# Side-chain swaps in a nanobody designed against a DjlA N-terminal domain-containing protein

The target is a co-chaperone DjlA N-terminal domain-containing protein from a Verrucomicrobiota bacterium, and the sequence may cover just one domain. The site combines a loop, D25 to T29, with helical surface that includes Y23, L30, D33, D52, L55, D56, V59, A60 and R63. All structures and outcomes here are computed, and none has been tested experimentally.

Target sequence: MNISNLSEPQRQALLDLLVLGMYSDSKLTLAEDASVQSVLDTFKLESDYERDKYLDASVARVREQAQTADAARAYAVTLAKRFASAEHKRAVYDTLERVLASDDGVSARERGLLSVVKEVFRI

Starting nanobody: QVQLVESGGGLVQAGGSLRLSCAASGLTFSIDSMGWFRQAPGKEREFVAAINSGGSTNYADSVKGRFTISRDNSKNTQYLQMNSLKPEDTAVYYCAASRYRTLRVPSLVDYWGQGTQVTVSS

Structure prediction before any mutation:
């Protein structure tokens, strides 16, 4: 998995996709939070404070953009379109699948998100 | 509606201790995690500590080993024991509550308290 060379807009899009999948059901497990922190580690942010600011901005964007199921799906399409190379699309999808499917199964909303991204990526 | 009421702030000398309390009232069944953020003059509000309904805790690196968060679920009350206080801990401390099991960033917070001033003199 090679997400270390994503551009800044692409890193934000990956994080927003993760937040969309994890916070859509109003319940976040500690395992999912640790997985998001692991992804944030690859972004090489300078401090815990900068890391928290980065995550907070993502949560704020997602809560603003994804207030309904239709808006969430549309936002997911927009985010997925920021990835162009086959290598990045595979790495991003594998990251999403691994992080979102780490609970006791995958929720219907999480399956829907993965399906939207897979369709946009054509994989 | 959930209301959060803080107490325990004040003035203390460096090296001293304070204990903050925050009681939640109203429709508290929607709360999972509770915690504290703080805001020093001229700074953005930053995470301090959180505890969820299962007792799992998380702390900012700047307070680990000095601050301890605890919770009494029967009273919907959380406590922050602050030891070895430093002038850098001077801030308004805000009680926070969230529906989510983690409470790390302000955008996850559903309810805020009014804040209580903590001042640590050198």
């Amino acid at each position: 998995m090679n997400i270390s060379n994503l551009s800044e807009p692409q890193r934000q899009a990956l994080l927003d996709l993760l937040v969309l999948g994890m916070y859509s059901d109003s319940k976040l497990t500690l395992a999912e939070d640790a997985s998001v922190q692991s992804v944030l580690d690859t972004f090489k942010l300078e401090s815990d404070y900068e890391r928290d600011k980065y995550l907070d901005a993502s949560v704020a964007r997602v809560r603003e953009q994804a207030q309904t199921a239709d808006a969430a799906r549309a936002y997911a399409v927009t985010l997925a379109k920021r990835f162009a190379s086959a290598e990045h699309k595979r790495a991003v999808y594998d990251t999403l699948e691994r992080v979102l499917a780490s609970d006791d199964g995958v929720s219907a909303r999480e399956r829907g998100l993965l399906s939207v991204v897979k369709e946009v990526f054509r994989i | 509606q959930v209301q959060l009421v803080e107490s325990g702030g004040g003035l203390v000398q460096a090296g001293g201790s304070l204990r903050l309390s925050c009681a939640a009232s109203g429709l508290t069944f929607s709360i999972d995690s509770m915690g504290w953020f703080r805001q020093a003059p001229g700074k953005e509000r930053e995470f301090v500590a959180a505890i969820n309904s299962g007792g799992s805790t998380n702390y900012a690196d700047s307070v680990k080993g000095r601050f301890t968060i605890s919770r009494d679920n029967s009273k919907n009350t959380q406590y922050l024991q602050m030891n070895s206080l430093k002038p850098e801990d001077t801030a308004v401390y805000y009680c926070a509550a969230s529906r989510y099991r983690t409470l790390r960033v302000p955008s996850l917070v559903d309810y805020w308290g009014q804040g209580t001033q903590v001042t640590v003199s050198s």

Numbering is sequential along each chain and follows no antibody scheme. Swapped residues belong to the nanobody, and the partners they touch belong to the target. Each mutant is built from and compared with the working design, the best so far.

## 1. S56V, Y100L and P106K

S56 in CDR2 grazes target L30. In CDR3, Y100 rests against Y23 and S26, and P106 against D56. The mutant ranks about level with the start and is set aside. V56 sits more closely on L30, while L100 and K106 keep the old partners, consistent with a largely unaltered interface.

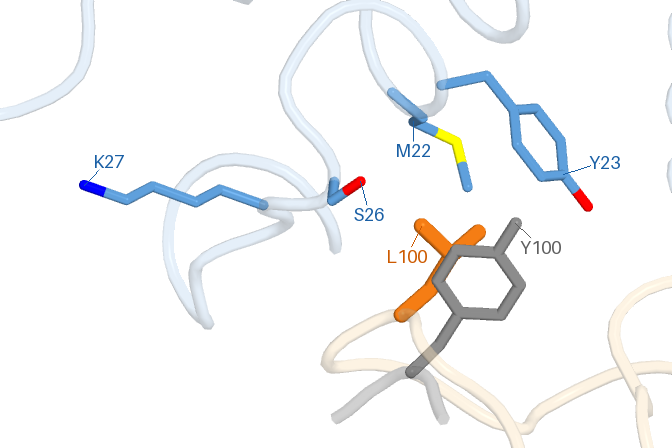
Y100L beside target Y23 and S26, with the old side chain gray, the new one orange and target residues blue. In every panel, a dashed line is a polar contact in that particular model; the discussion ignores those that don't recur across predictions.

## 2. T102P and V105I

In CDR3, T102 touches target L28, and V105 lies across D52, L55 and D56. The pair is predicted to be very harmful and is dropped. The complex cannot be placed reliably. Proline removes a backbone NH and restricts the chain, so it may distort CDR3, though isoleucine could also fit poorly.

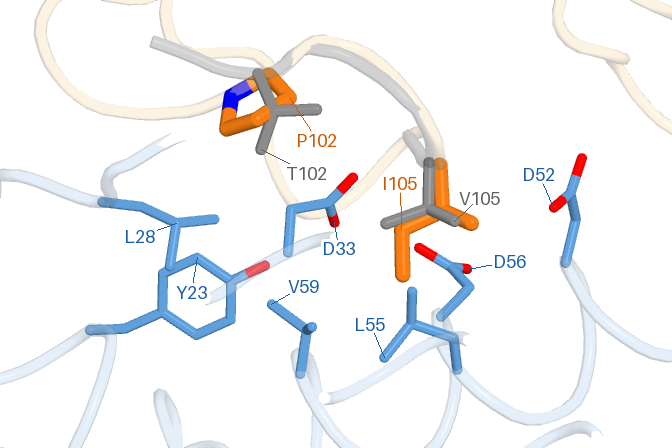
T102P and V105I overlaid on the earlier pose, near target L28, D52, L55 and D56.

## 3. Y100H, R101S and V105L

Y100 contacts target Y23 and S26, neighboring R101 only brushes L28 and L30, and V105 covers D52, L55 and D56. This mutant is predicted to bind far better and becomes the working design.

H100 lies against Y23, K27 and L28 and hydrogen-bonds to the L28 backbone. S101 pairs its own backbone with that of L28 and touches T29, while L105 keeps valine's partners. Nanobody R104 gains a salt bridge to target D33. Nanobody D61 leaves the like-charged target D48, and P106 loosens from D56. Closer pairing with the target loop plausibly drives the gain, but no swap can be credited alone.

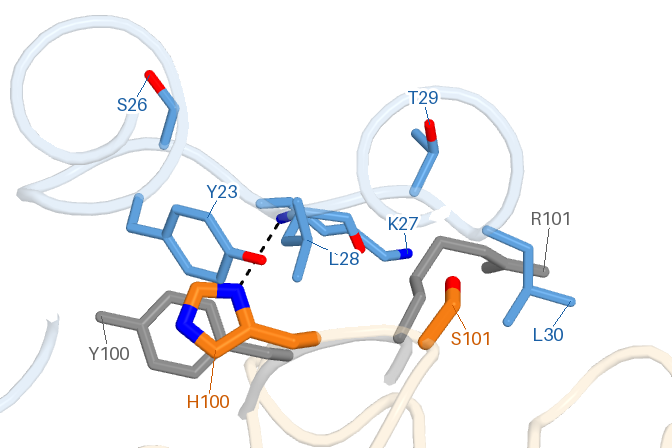
Y100H and R101S along target Y23, K27, L28 and T29.

## 4. S56V, R104K and V109Q

S56 skims target L30. In CDR3, R104 forms salt bridges with D33 and D52, and V109 just reaches R63. The mutant ranks far lower, has no dependable pose and is discarded. S56V was tolerated in mutant 1, so suspicion falls on the others. Lysine keeps the charge but may not span the acids as arginine's broad guanidinium group does.

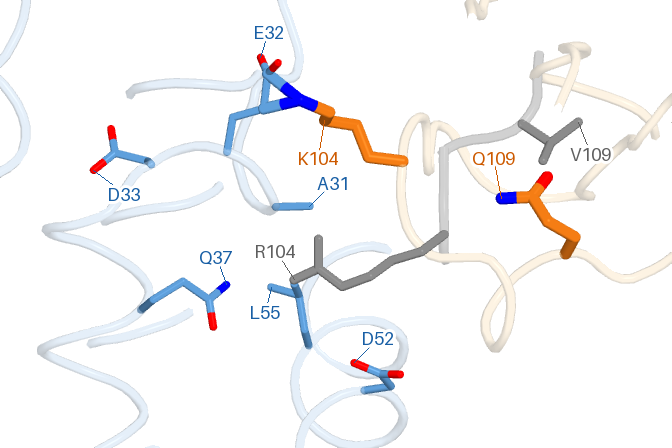
R104K and V109Q, with target D33, Q37, D52 and L55.

## 5. D32S, R104N and D110E

Each old residue makes a salt bridge: D32 in CDR1 to target K27, R104 to D33 and D52, and D110 in CDR3 to R63. The mutant underperforms badly in silico and is rejected. Its placement is uncertain, but serine and asparagine are neutral, so lost charge pairing is a likely cause.

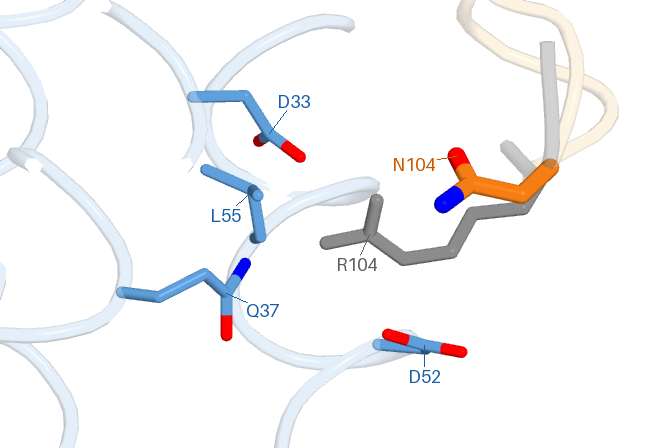
R104N overlaid on the earlier pose, near target D33 and D52.

## 6. R99H, S101Y and P106K

R99 in CDR3 sits near the like-charged target R63, S101 engages L28 and T29, and P106 lightly touches D56. The mutant is predicted to bind much worse and is not kept.

H99 finds no lasting partner, and the K106 backbone hydrogen-bonds to D56. Y101 contacts and hydrogen-bonds to K27, giving up the L28 pairing. The H100 bond to L28 also disappears, as do the contacts of T102 and R104 with D33. The bulky ring may pull CDR3 out of register.

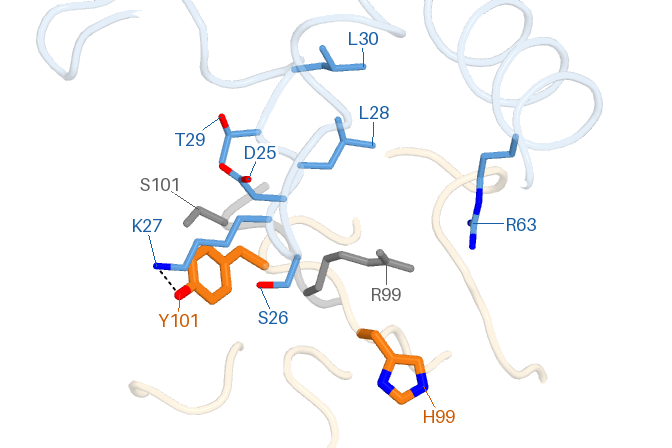
S101Y and R99H, with target K27, L28, T29 and R63.

## 7. D32I, N52I and S101Y

D32 pairs with target K27, N52 in CDR2 grazes L30, and S101 lies along L28 and T29. The combination ranks far lower and is dropped, with no trustworthy pose to inspect. Isoleucine cannot replace the D32 salt bridge, and tyrosine may again disturb the backbone pairing.

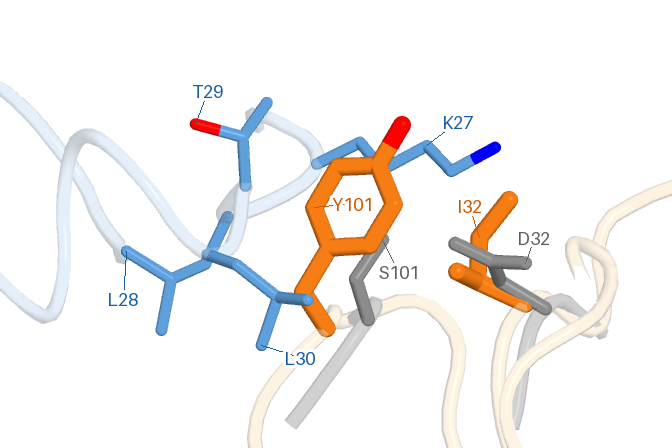
S101Y and D32I overlaid on the earlier pose, beside target K27 to L30.

## 8. R99K, S101A and V109H

R99 and V109 are near target R63, and S101 bonds to the L28 backbone. These swaps are predicted to be strongly harmful and are abandoned. The nanobody's position is unresolved, and the old contacts offer no clear explanation, since lysine keeps the charge and alanine could make the same backbone bond.

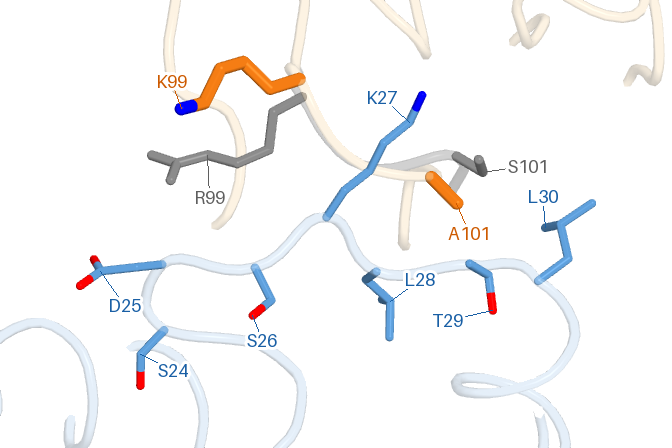
S101A and R99K overlaid on the earlier pose, beside target S24 to L30.

## 9. N52Y and L108V

N52 brushes target L30, while L108 in CDR3 nestles against Y23 and V59. The mutant is predicted to bind far worse, so the working design stands. The nanobody shifts, Y52 has no stable partner, and V108 only skims Y23, V59 and R63. The H100 bond to L28 and the R104 bridge to D33 are lost. Valine may be too short for this hydrophobic patch, though tyrosine could also cause the shift.

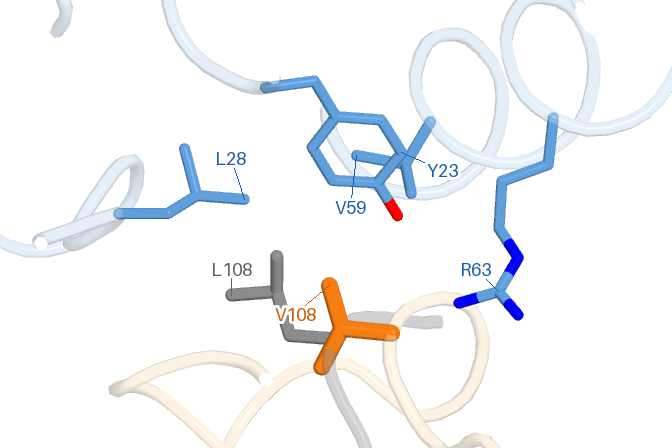
L108V beside target Y23, L28, V59 and R63.

## 10. D32Y and R99I

D32 pairs with target K27, and R99 lies close to R63. The mutant underperforms severely in silico, lacks a reliable pose and is discarded. Any relief of repulsion at position 99 may be outweighed by losing the K27 salt bridge or an unseen structural role of R99.

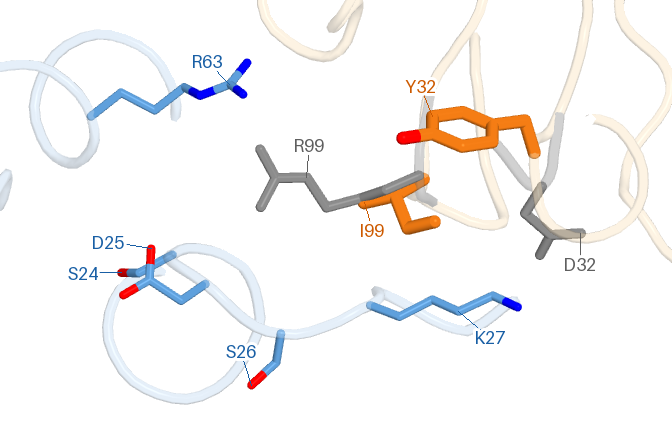
R99I and D32Y overlaid on the earlier pose, near target K27 and R63.

## 11. S101Q and T102I

S101 pairs with the target L28 backbone and touches T29, while T102 contacts L28 and D33. Together the swaps are predicted to be helpful, and both enter the working design.

Q101 keeps the L28 pairing, lies along K27, T29 and L30, and adds a hydrogen bond to the L30 backbone. I102 retains threonine's partners. P106 settles back onto D56, while D110 loses its bridge to R63. Glutamine's flexible, polar reach and isoleucine's greater nonpolar surface may both improve the fit to the loop.

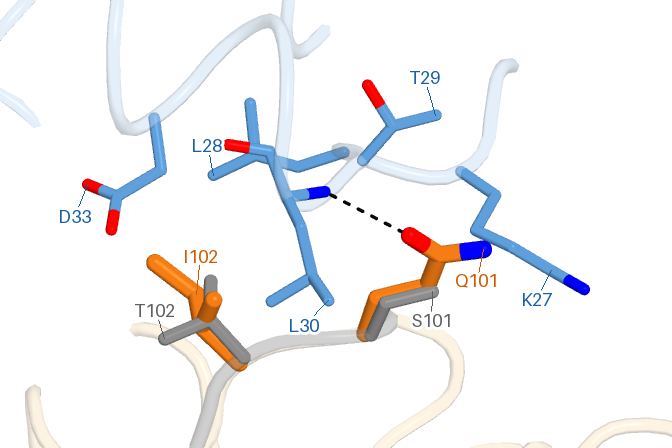
S101Q and T102I against target K27 to L30 and D33.

## 12. R104E, S107L and L108I

R104 bridges target D33 and D52, and L108 contacts Y23, L28 and V59. S107 in CDR3 hydrogen-bonds to D56, bonds through its backbone to D56 and R63, and sits against V59 and A60. The mutant ranks much lower and is rejected. No pose is convincing, but glutamate would face like charges, and leucine lacks serine's hydroxyl.

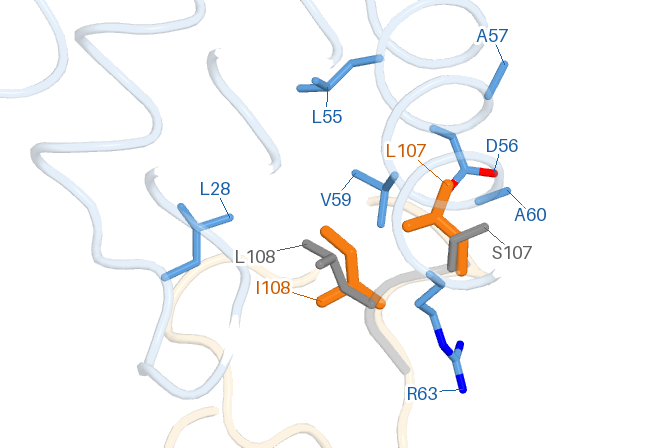
S107L and L108I overlaid on the earlier pose, near target L28, D56, V59 and R63.

## 13. N52H, R99V and S107I

N52 grazes target L30, R99 now skims D25, S26 and K27, and S107 is held by D56 and R63. The mutant is predicted to bind much worse and is dropped. Although its placement is doubtful, branched isoleucine may crowd the helix where serine fits closely.

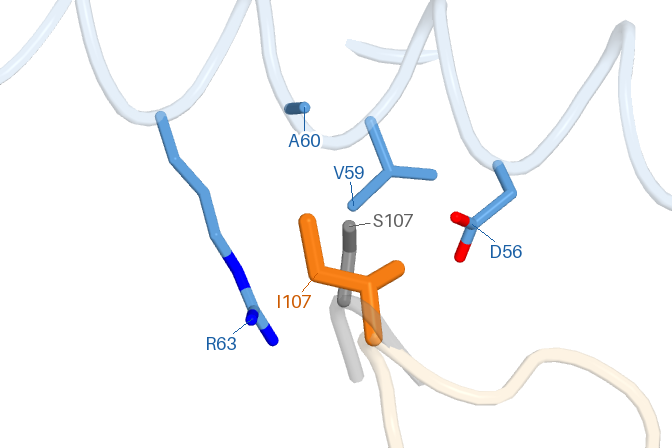
S107I beside target D56, V59, A60 and R63.

## 14. H100W, R104K and S107R

H100 touches target Y23 and bonds to L28, R104 pairs with D33 and D52, and S107 bonds to D56 and R63. The set is predicted to be very harmful and is not retained. No firm pose emerges. Tryptophan and arginine may be too large here, and lysine may again substitute poorly at 104.

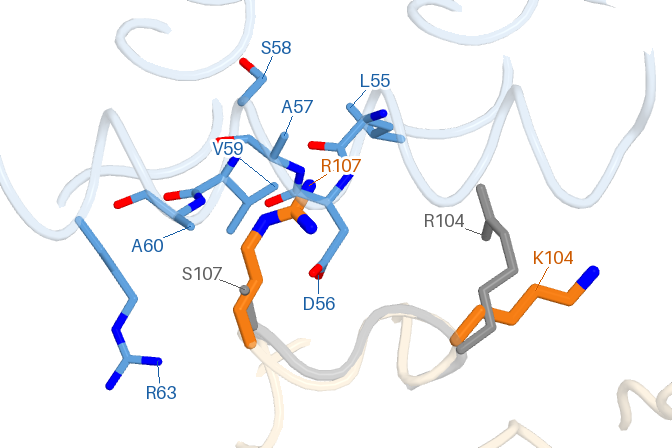
S107R and R104K overlaid on the earlier pose, near target L55, D56, V59 and R63.

## 15. R104N and P106N

R104 links target D33 and D52, and P106 rests on D56. The mutant ranks far lower, cannot be positioned with confidence and is discarded. Because mutant 1 tolerated losing P106, removal of the R104 charge is the likelier cause.

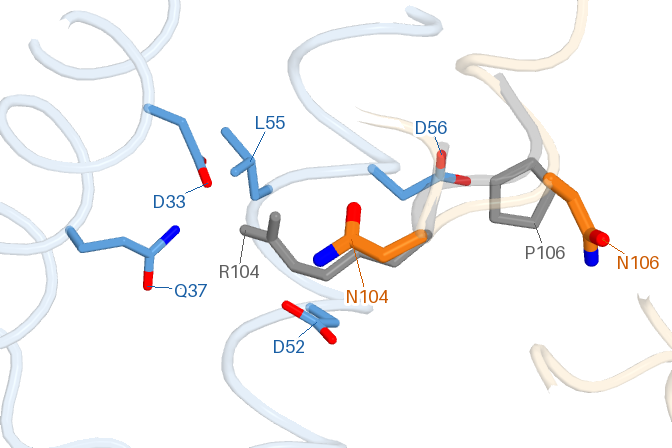
R104N and P106N overlaid on the earlier pose, near target D33, D52 and D56.

## What the predictions favor

Mutant 11 is the best overall. It carries Y100H, R101Q, T102I and V105L relative to the start, ranks far higher and has a confidently modelled interface.

Final nanobody: QVQLVESGGGLVQAGGSLRLSCAASGLTFSIDSMGWFRQAPGKEREFVAAINSGGSTNYADSVKGRFTISRDNSKNTQYLQMNSLKPEDTAVYYCAASRHQILRLPSLVDYWGQGTQVTVSS

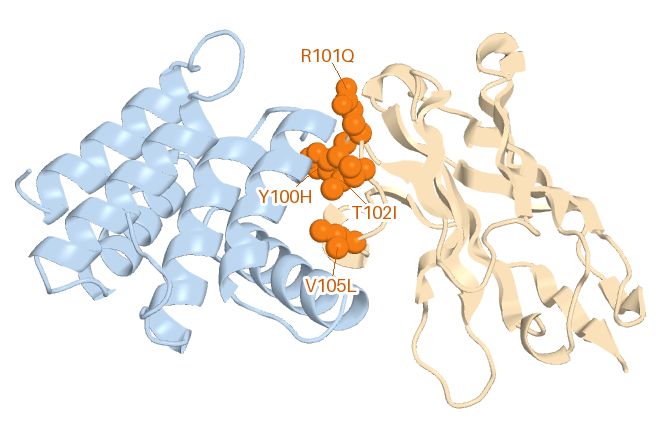
The final complex, with the target pale blue, the nanobody pale orange and side chains that differ from the start as orange spheres.

The predictions favor a CDR3 that hydrogen-bonds to the target loop's backbone at L28 and L30, using nanobody H100 and Q101. They also favor aliphatic side chains: I102 against target L28, L105 against L55, and L108 against Y23, L28 and V59. Small, polar S107 suits the helix at target D56, while R104 complements target D33 and D52, and D32 complements target K27.

Every mutant replacing nanobody D32, R99, N52, R104 or S107 ranks far lower, although the contacts do not explain this for R99 or N52. Other swaps to avoid include tyrosine at 101, proline at 102 and β-branched residues at 108. Because swaps always come in groups, each of these preferences remains an inference.